Designing a minibinder against UPF0235 protein EYO32_09865

The target is UPF0235 protein EYO32_09865 from Rhodospirillales.

Target sequence: MVAPSNLFYIVNDKFRVIVRLTPKASQNSIVSLAHETDGSVVIKTSVTATPEAGKANTALLKLLATEWKLPKSSLSIIKGATTRRKIIEIAKDRQIVEPVLTAWIKRRANKNVYLER

Starting binder sequence: LRERLHRNRRNFFRRNRRLNQLIERARQRGDRAEARRLQRELDAGGESFAREEDRLEAELEAAEAAQRQ

Backbone model:
């Protein structure tokens, strides 16, 4: 089980998170929070879009922006644009972003009841 | 080299989790000075992790390129 506070980290005063993206899935969703075998703590996500021409990346950023209630323009893929493991950076002031992410983590913890069954 | 990269990630997130737990405990008991000290340590860890991951990935790519000839 991934502790929600372990998911985000700060570099240059901006929050980052690691995402594992599955394209061509049946739905756009935040699937789970997980420890990966490569040592990463990640958000596992799925999108229906194909991986080509950045379509999956665009869908990912839209999904996260909606999920976190942040402007899509504040999110960028700073690493891993062509791979499934991506690093997302949130380009807003950390004092503005921190309460948003804290609230999101609490909501995810409450939704994790089906992961514990 | 790849195993070093994976080990660096595991160590970082393990330490990150521990620091976050200690920060939460300090905040719950009202120890704001300790929470701030721990937060600075967490932030420094994130900066160091980003640099080390970049360095290890560059070393891995260089080693793989050298083997392709």
């Amino acid at each position: 089980m991934v502790a929600p506070s372990n998911l985000f980290y700060i570099v240059n005063d901006k929050f980052r998170v690691i995402v594992r993206l599955t394209p061509k899935a049946s739905q756009n969703s935040i699937v789970s929070l997980a420890h990966e075998t490569d040592g990463s703590v990640v958000i596992k996500t799925s999108v229906t879009a194909t991986p080509e021409a950045g379509k999956a990346n665009t869908a990912l950023l839209k999904l996260l922006a909606t999920e976190w209630k942040l402007p899509k323009s504040s999110l960028s893929i700073i690493k891993g644009a062509t791979t499934r493991r991506k690093i997302i950076e949130i380009a807003k002031d950390r004092q503005i972003v921190e309460p948003v992410l804290t609230a999101w983590i609490k909501r995810r913890a409450n939704k994790n009841v089906y992961l514990e069954r | 080299l790849r195993e070093r990269l994976h080990r660096n990630r595991r160590n970082f997130f393990r330490r990150n989790r521990r620091l976050n737990q200690l920060i939460e405990r300090a905040r719950q008991r009202g120890d704001r000075a300790e929470a701030r000290r721990l937060q600075r340590e967490l932030d420094a860890g994130g900066e160091s992790f980003a640099r080390e991951e970049d360095r290890l990935e560059a070393e891995l790519e260089a080693a793989e390129a050298a083997q392709r000839q």

All structures and outcomes here are computed predictions, not laboratory measurements.

The first variant is F13Y+E53Y. On binder helix 1, F13 rests against target Y9, I18, S40 and V41 and has a backbone hydrogen bond to target N6. On helix 2, E53 forms a salt bridge with target R85. Against the starting design, the pair is predicted to make a far poorer binder. No reliable complex emerges, so there are no new contacts to read. An added hydroxyl may fit badly at 13, or the charge at 53 may be missed, but the effects can't be separated.

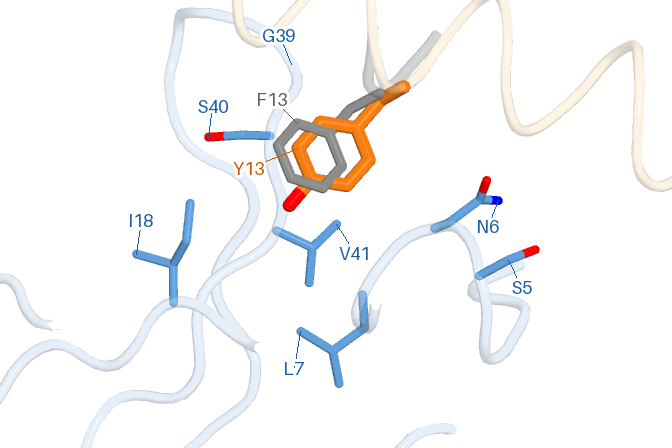
F13Y near target N6, I18, S40 and V41, with the old side chain gray, the new one orange and target residues blue. Dashes in these pictures mark polar contacts in a single prediction; the description keeps to bonds found in a majority of the models.

Next is N16Q on helix 1, where the asparagine only grazes target S5, N6 and F8. Predicted binding is stronger than that of the starting design, so this becomes the best design so far. Q16 itself just brushes target N6 and Y9, and binder F13 loses its packing with Y9. The longer amide may reach the surface more easily, though these contacts don't explain the gain.

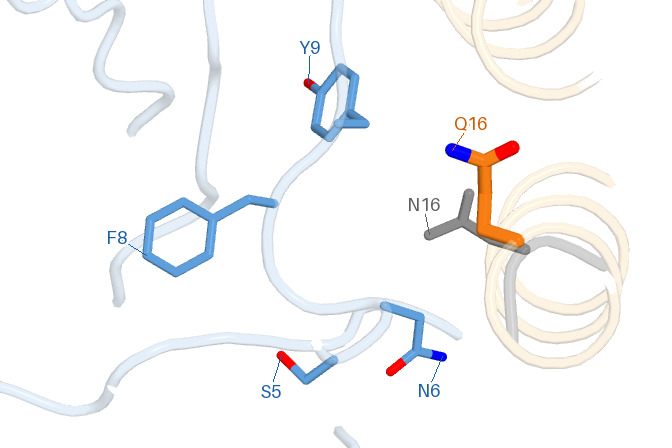
N16Q beside target S5, N6, F8 and Y9.

R9Q+E47Y changes both helices. Binder R9 makes a salt bridge with target D38, touches G39 and sits near the like charge of R85. Binder E47 lies against target V11 and hydrogen bonds to the backbone of N12. Carrying both changes, the binder forms a far weaker modelled interaction than the best design so far. It has no dependable placement on the target. Losing polar contacts on both helices is a plausible cause, as is the tyrosine's bulk.

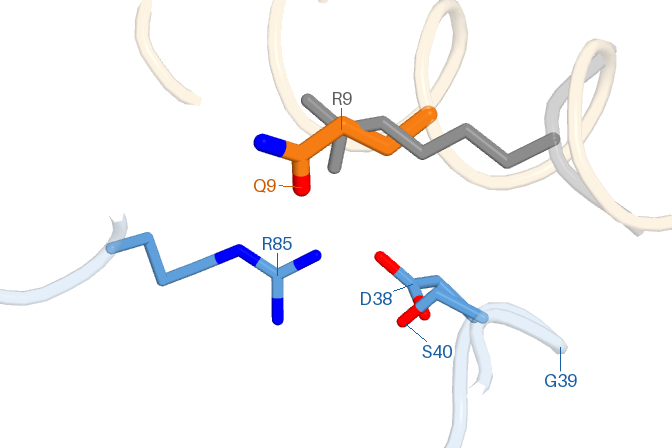
R9Q with target D38, G39, S40 and R85.

E47V+D54T replaces two acids on helix 2: E47, with its contacts to target V11 and N12, and D54, which pairs with target K79. This variant performs far worse in the prediction than the best design so far. V47 hardly reaches target I10 and N12, and T54 only skims K79. Helix 1 contacts shift too, with F13 trading target V41 for G39, and R9 and R10 leaving G39. The short, branched replacements probably can't maintain the polar contacts, though either could be mainly responsible.

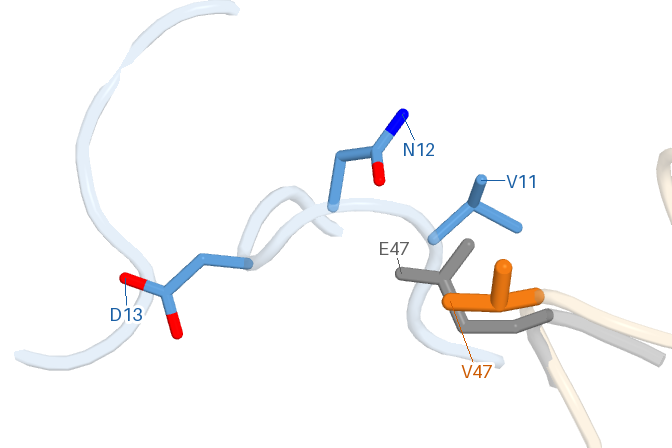
E47V next to target V11, N12 and D13.

In L1Q+G46A, the binder's terminal L1 has no lasting target contact, while G46 on helix 2 lightly touches target I10 and V11. Predicted affinity improves over the best design so far, and both changes are kept alongside N16Q. Q1 stays free, but A46 now packs against target Y9. Binder Q16 gains a hydrogen bond to the backbone of target F8, while F13 loses its backbone bond to N6. Alanine is the likelier contributor, since it can fill a small gap and favors a helix more than glycine does, but it isn't tested alone.

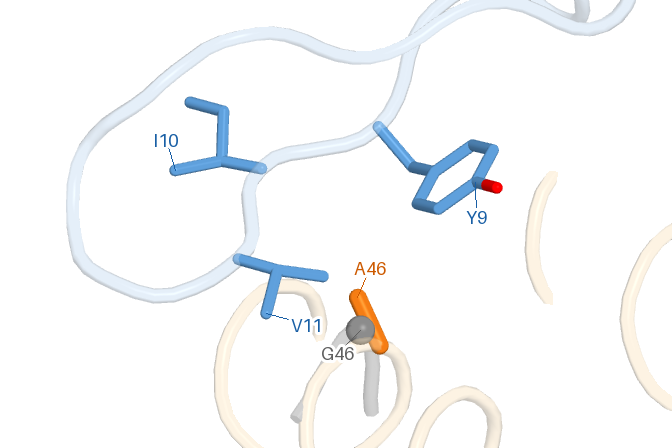
G46A alongside target Y9, I10 and V11.

R17N+A50Y alters binder R17 on helix 1, which leans on target N6, and A50 on helix 2, which sits against target V11. Compared with the best design so far, it is predicted to leave a much poorer binder. The bound arrangement is too uncertain to interpret. Tyrosine may be too large for the space alanine occupies, although this pair alone can't distinguish that from the loss of arginine.

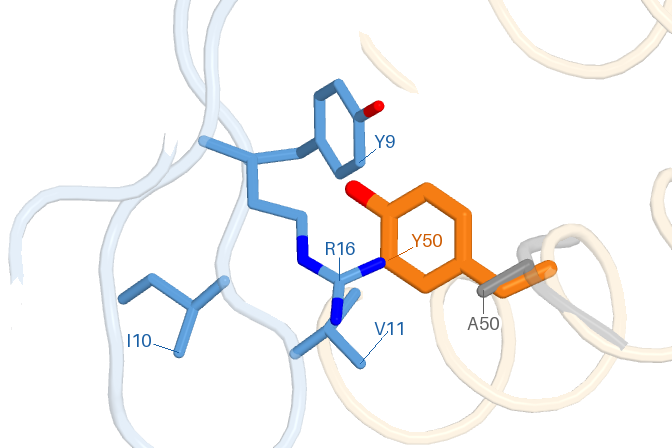
A50Y laid onto the earlier design's pose, with target Y9, I10, V11 and R16.

D54N removes the charge from the binder aspartate that forms a salt bridge with target K79. Computed binding is on par with that of the best design so far, and D54 stays. N54 hydrogen bonds to the same lysine, which suggests that a neutral polar partner of similar shape is enough here.

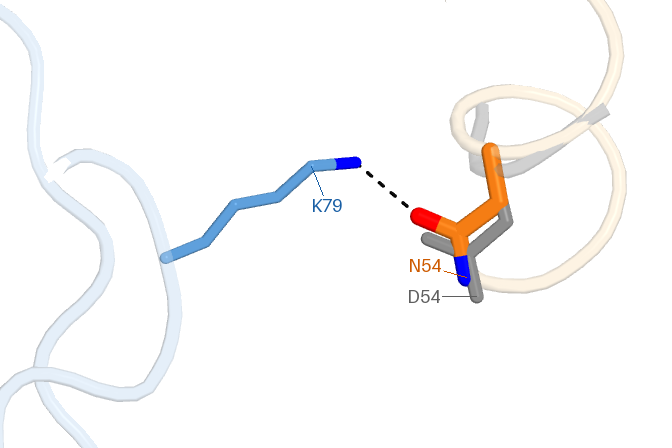
D54N and target K79.

Q28A shortens a helix 1 glutamine that has no persistent contact with the target. With this change, the predicted interaction roughly matches that of the best design so far, and it isn't carried forward. A28 makes no steady contact either, as one might expect for a swap between helix-friendly residues outside the interface.

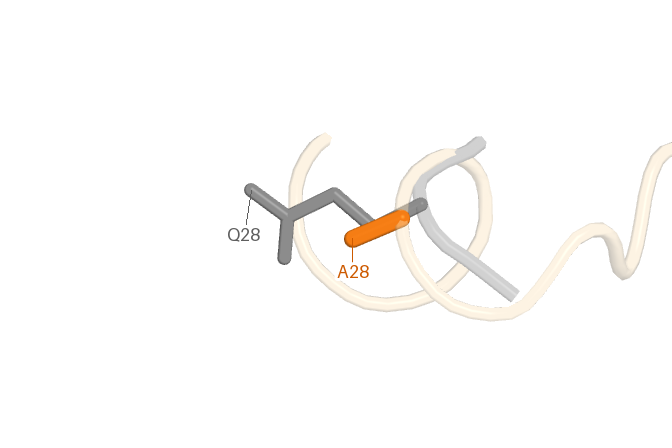
Q28A, with no target residue close enough to draw.

R17N now comes alone, replacing the binder arginine that rests on target N6. In the prediction it fares worse than the best design so far. N17 scarcely reaches N6. Binder R9 and R10 lose target G39, while F13 gains contacts with N6, Y9 and G39 but loses V41. Arginine's length seems to help seat helix 1. The drop is smaller than with R17N+A50Y, implying that the tyrosine adds harm of its own in that pair.

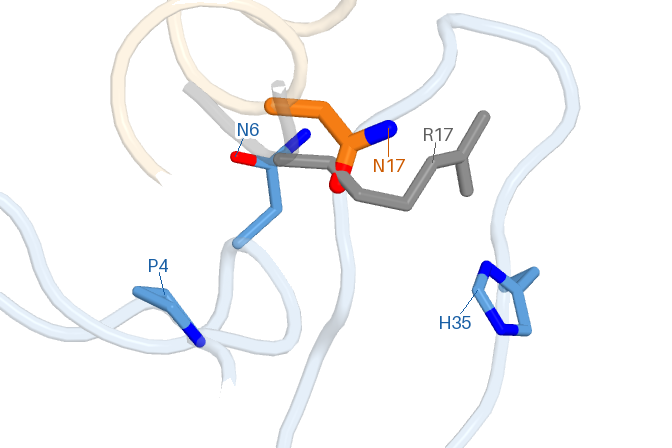
R17N among target P4, N6 and H35.

A46L enlarges the binder alanine that touches target Y9. Expected affinity is severely compromised relative to the best design so far. No trustworthy binding geometry is found. A likely reading is that helix 2 lies close enough to the target strand here to admit a methyl group but not a leucine.

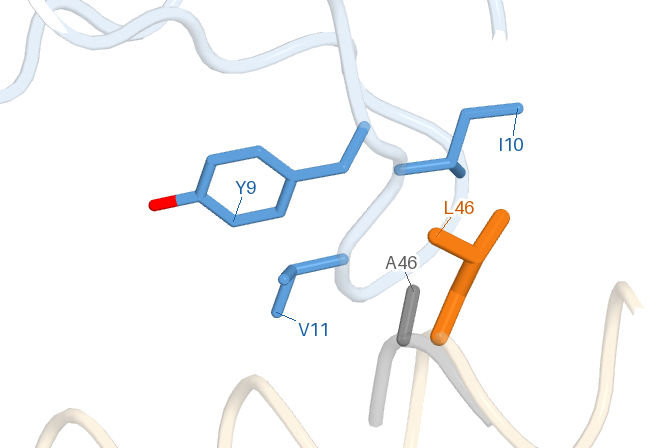
A46L with target Y9, I10 and V11.

F12I swaps out a helix 1 phenylalanine that also packs against target Y9. Against the best design so far, it is predicted to give a far poorer binder. The complex is left unresolved, so I12 can't be assigned contacts. Hydrophobicity alone appears insufficient: a flat ring may suit the tyrosine better, and beta-branched isoleucine has a different shape and shorter reach.

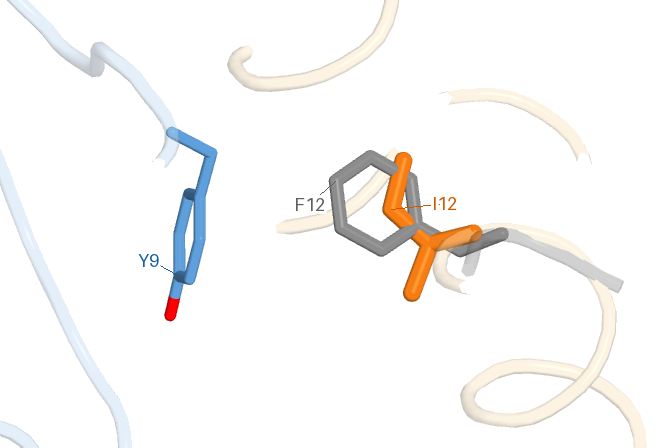
F12I laid onto the earlier design's pose, beside target Y9.

R9W replaces the binder arginine that pairs with target D38 and lies against G39 and the similarly charged R85. Modelled binding is much weaker than that of the best design so far. W9 does find packing, against target Y9, I18, D38 and I87, and binder F13 picks up N6, Y9 and G39. However, binder R10 loses G39, F13 loses V41 and R17 loses N6. The large ring probably disturbs how helix 1 sits, outweighing both its new contacts and any relief of charge repulsion.

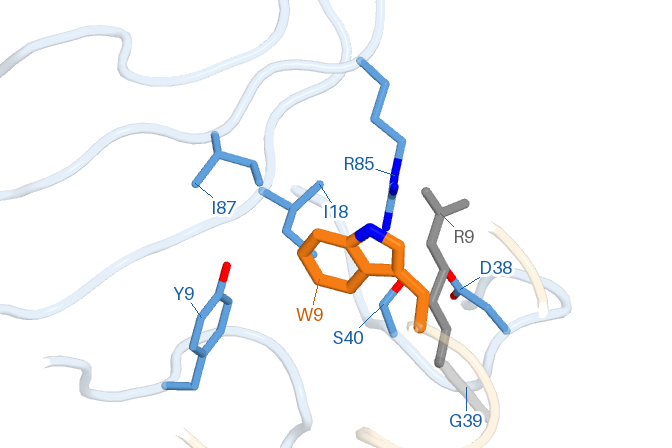
R9W amid target Y9, I18, D38, R85 and I87.

A46F puts an aromatic ring in place of the binder alanine that rests against target Y9. Carrying it, the binder is expected to interact far more weakly than the best design so far. No credible placement on the target results. Although a ring could in principle stack with tyrosine, there seems to be no more room for it here than for leucine.

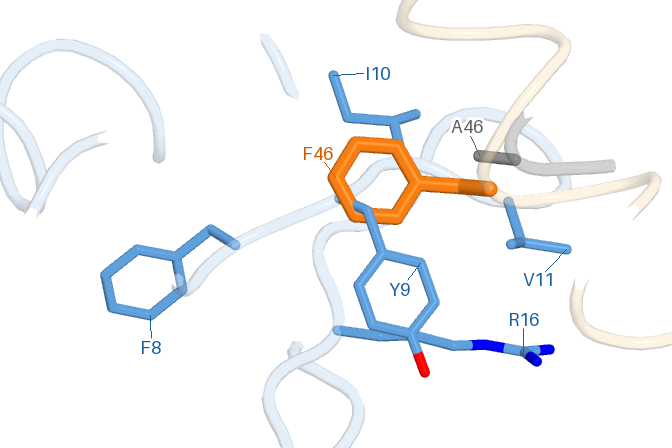
A46F laid onto the earlier design's pose, with target F8, Y9, I10, V11 and R16.

N8L changes a helix 1 asparagine with no stable target contact. This variant performs better in the prediction than the best design so far, and the change is kept. L8 doesn't engage the target either, but its neighbors adjust: binder H6 gains packing with target T37, R10 with D38 and F13 with Y9. Binder R9 gives up its D38 salt bridge and its packing with G39 and R85, so that bridge looks dispensable. Leucine favors helices more than asparagine does, which could explain an indirect benefit.

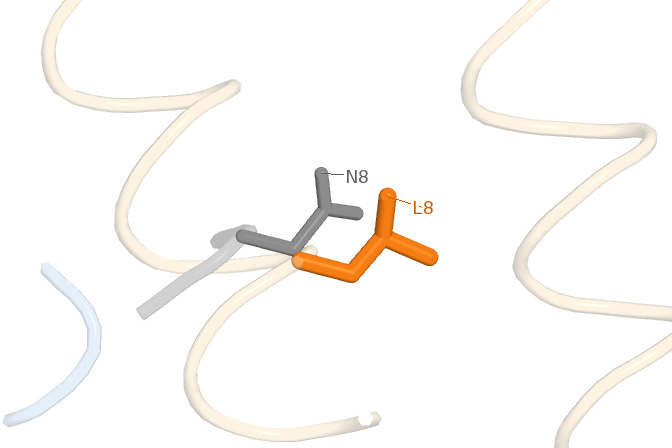
N8L, with no target residue near enough to show.

A46R puts a long, charged side chain where binder A46 meets target Y9. Predicted affinity falls far below that of the best design so far, which now includes N8L. The variant yields no convincing bound structure. With aliphatic, aromatic and charged replacements all faring badly, size is the likely common problem.

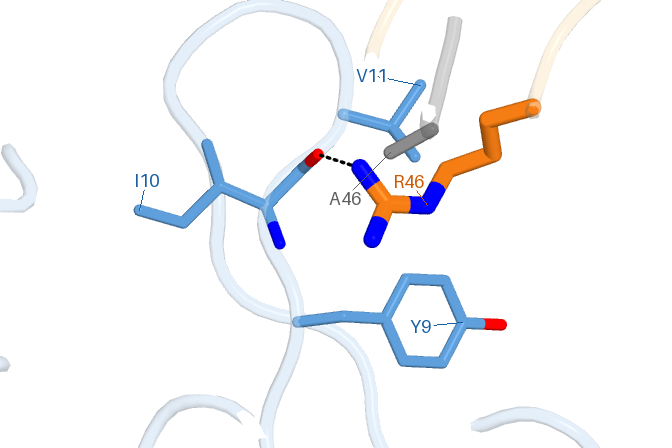
A46R beside target Y9, I10 and V11.

D54L substitutes a nonpolar side chain for the binder aspartate that pairs with target K79. Against the best design so far, it is predicted to leave a far poorer binder. L54 makes no lasting target contact, and on helix 1, Q16 loses its packing with target N6 and N20 loses a hydrogen bond to target S5. Since asparagine is tolerated, position 54 probably needs a group that can reach the lysine and accept its hydrogen bond. That also fits E47V+D54T, where threonine only skims K79.

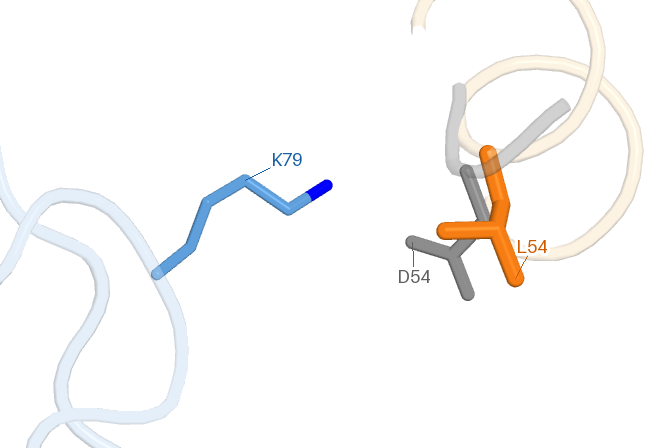
D54L and target K79.

The best design overall carries L1Q+N8L+N16Q+G46A. It is predicted to bind far better than the starting design, and its interface is modelled with confidence.

Final binder sequence: QRERLHRLRRNFFRRQRRLNQLIERARQRGDRAEARRLQRELDAGAESFAREEDRLEAELEAAEAAQRQ

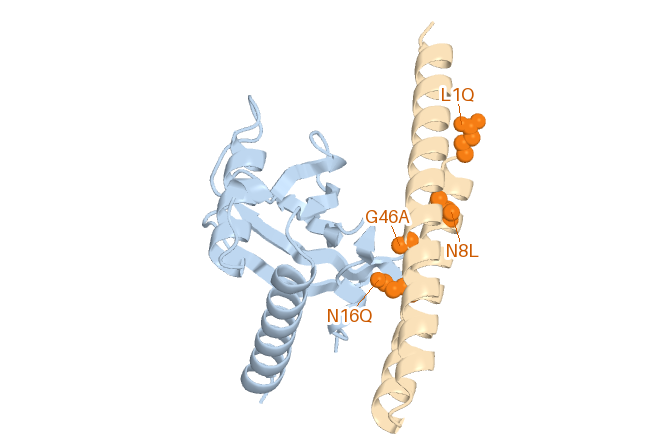
The whole final complex, with the target pale blue, the binder pale orange and the side chains that differ from the start shown as orange spheres.

The predictions favor a binder whose two helices fit closely around target Y9 and V11. Binder F12, F13, A46 and F49 all meet Y9, and F13 also covers target I18, G39 and S40. Phenylalanine is strongly preferred to isoleucine at 12, and is the safer choice at 13, where tyrosine is tried only in a pair. Position 46 needs a small side chain, with alanine the best supported. Alanine also seems to suit 50, against target V11.

Around that core, the predictions favor polar side chains with enough reach. Binder Q16, R17 and N20 hydrogen bond to the target backbone at F8, G39 and S5, respectively, and the shorter asparagine does worse at both 16 and 17. Binder E47 reaches the backbone of target N12, D43 pairs with target R94, and E53, D54 and E57 gather around target K79. Of these acids only D54 is tested alone, and either aspartate or asparagine serves there. Binder H6, R9 and R10 rest on the target loop at D38, while leucine at binder position 8 appears to help without touching the target. The things to avoid are bulk at binder 46 and probably 50, tryptophan at 9, and a nonpolar side chain at 54.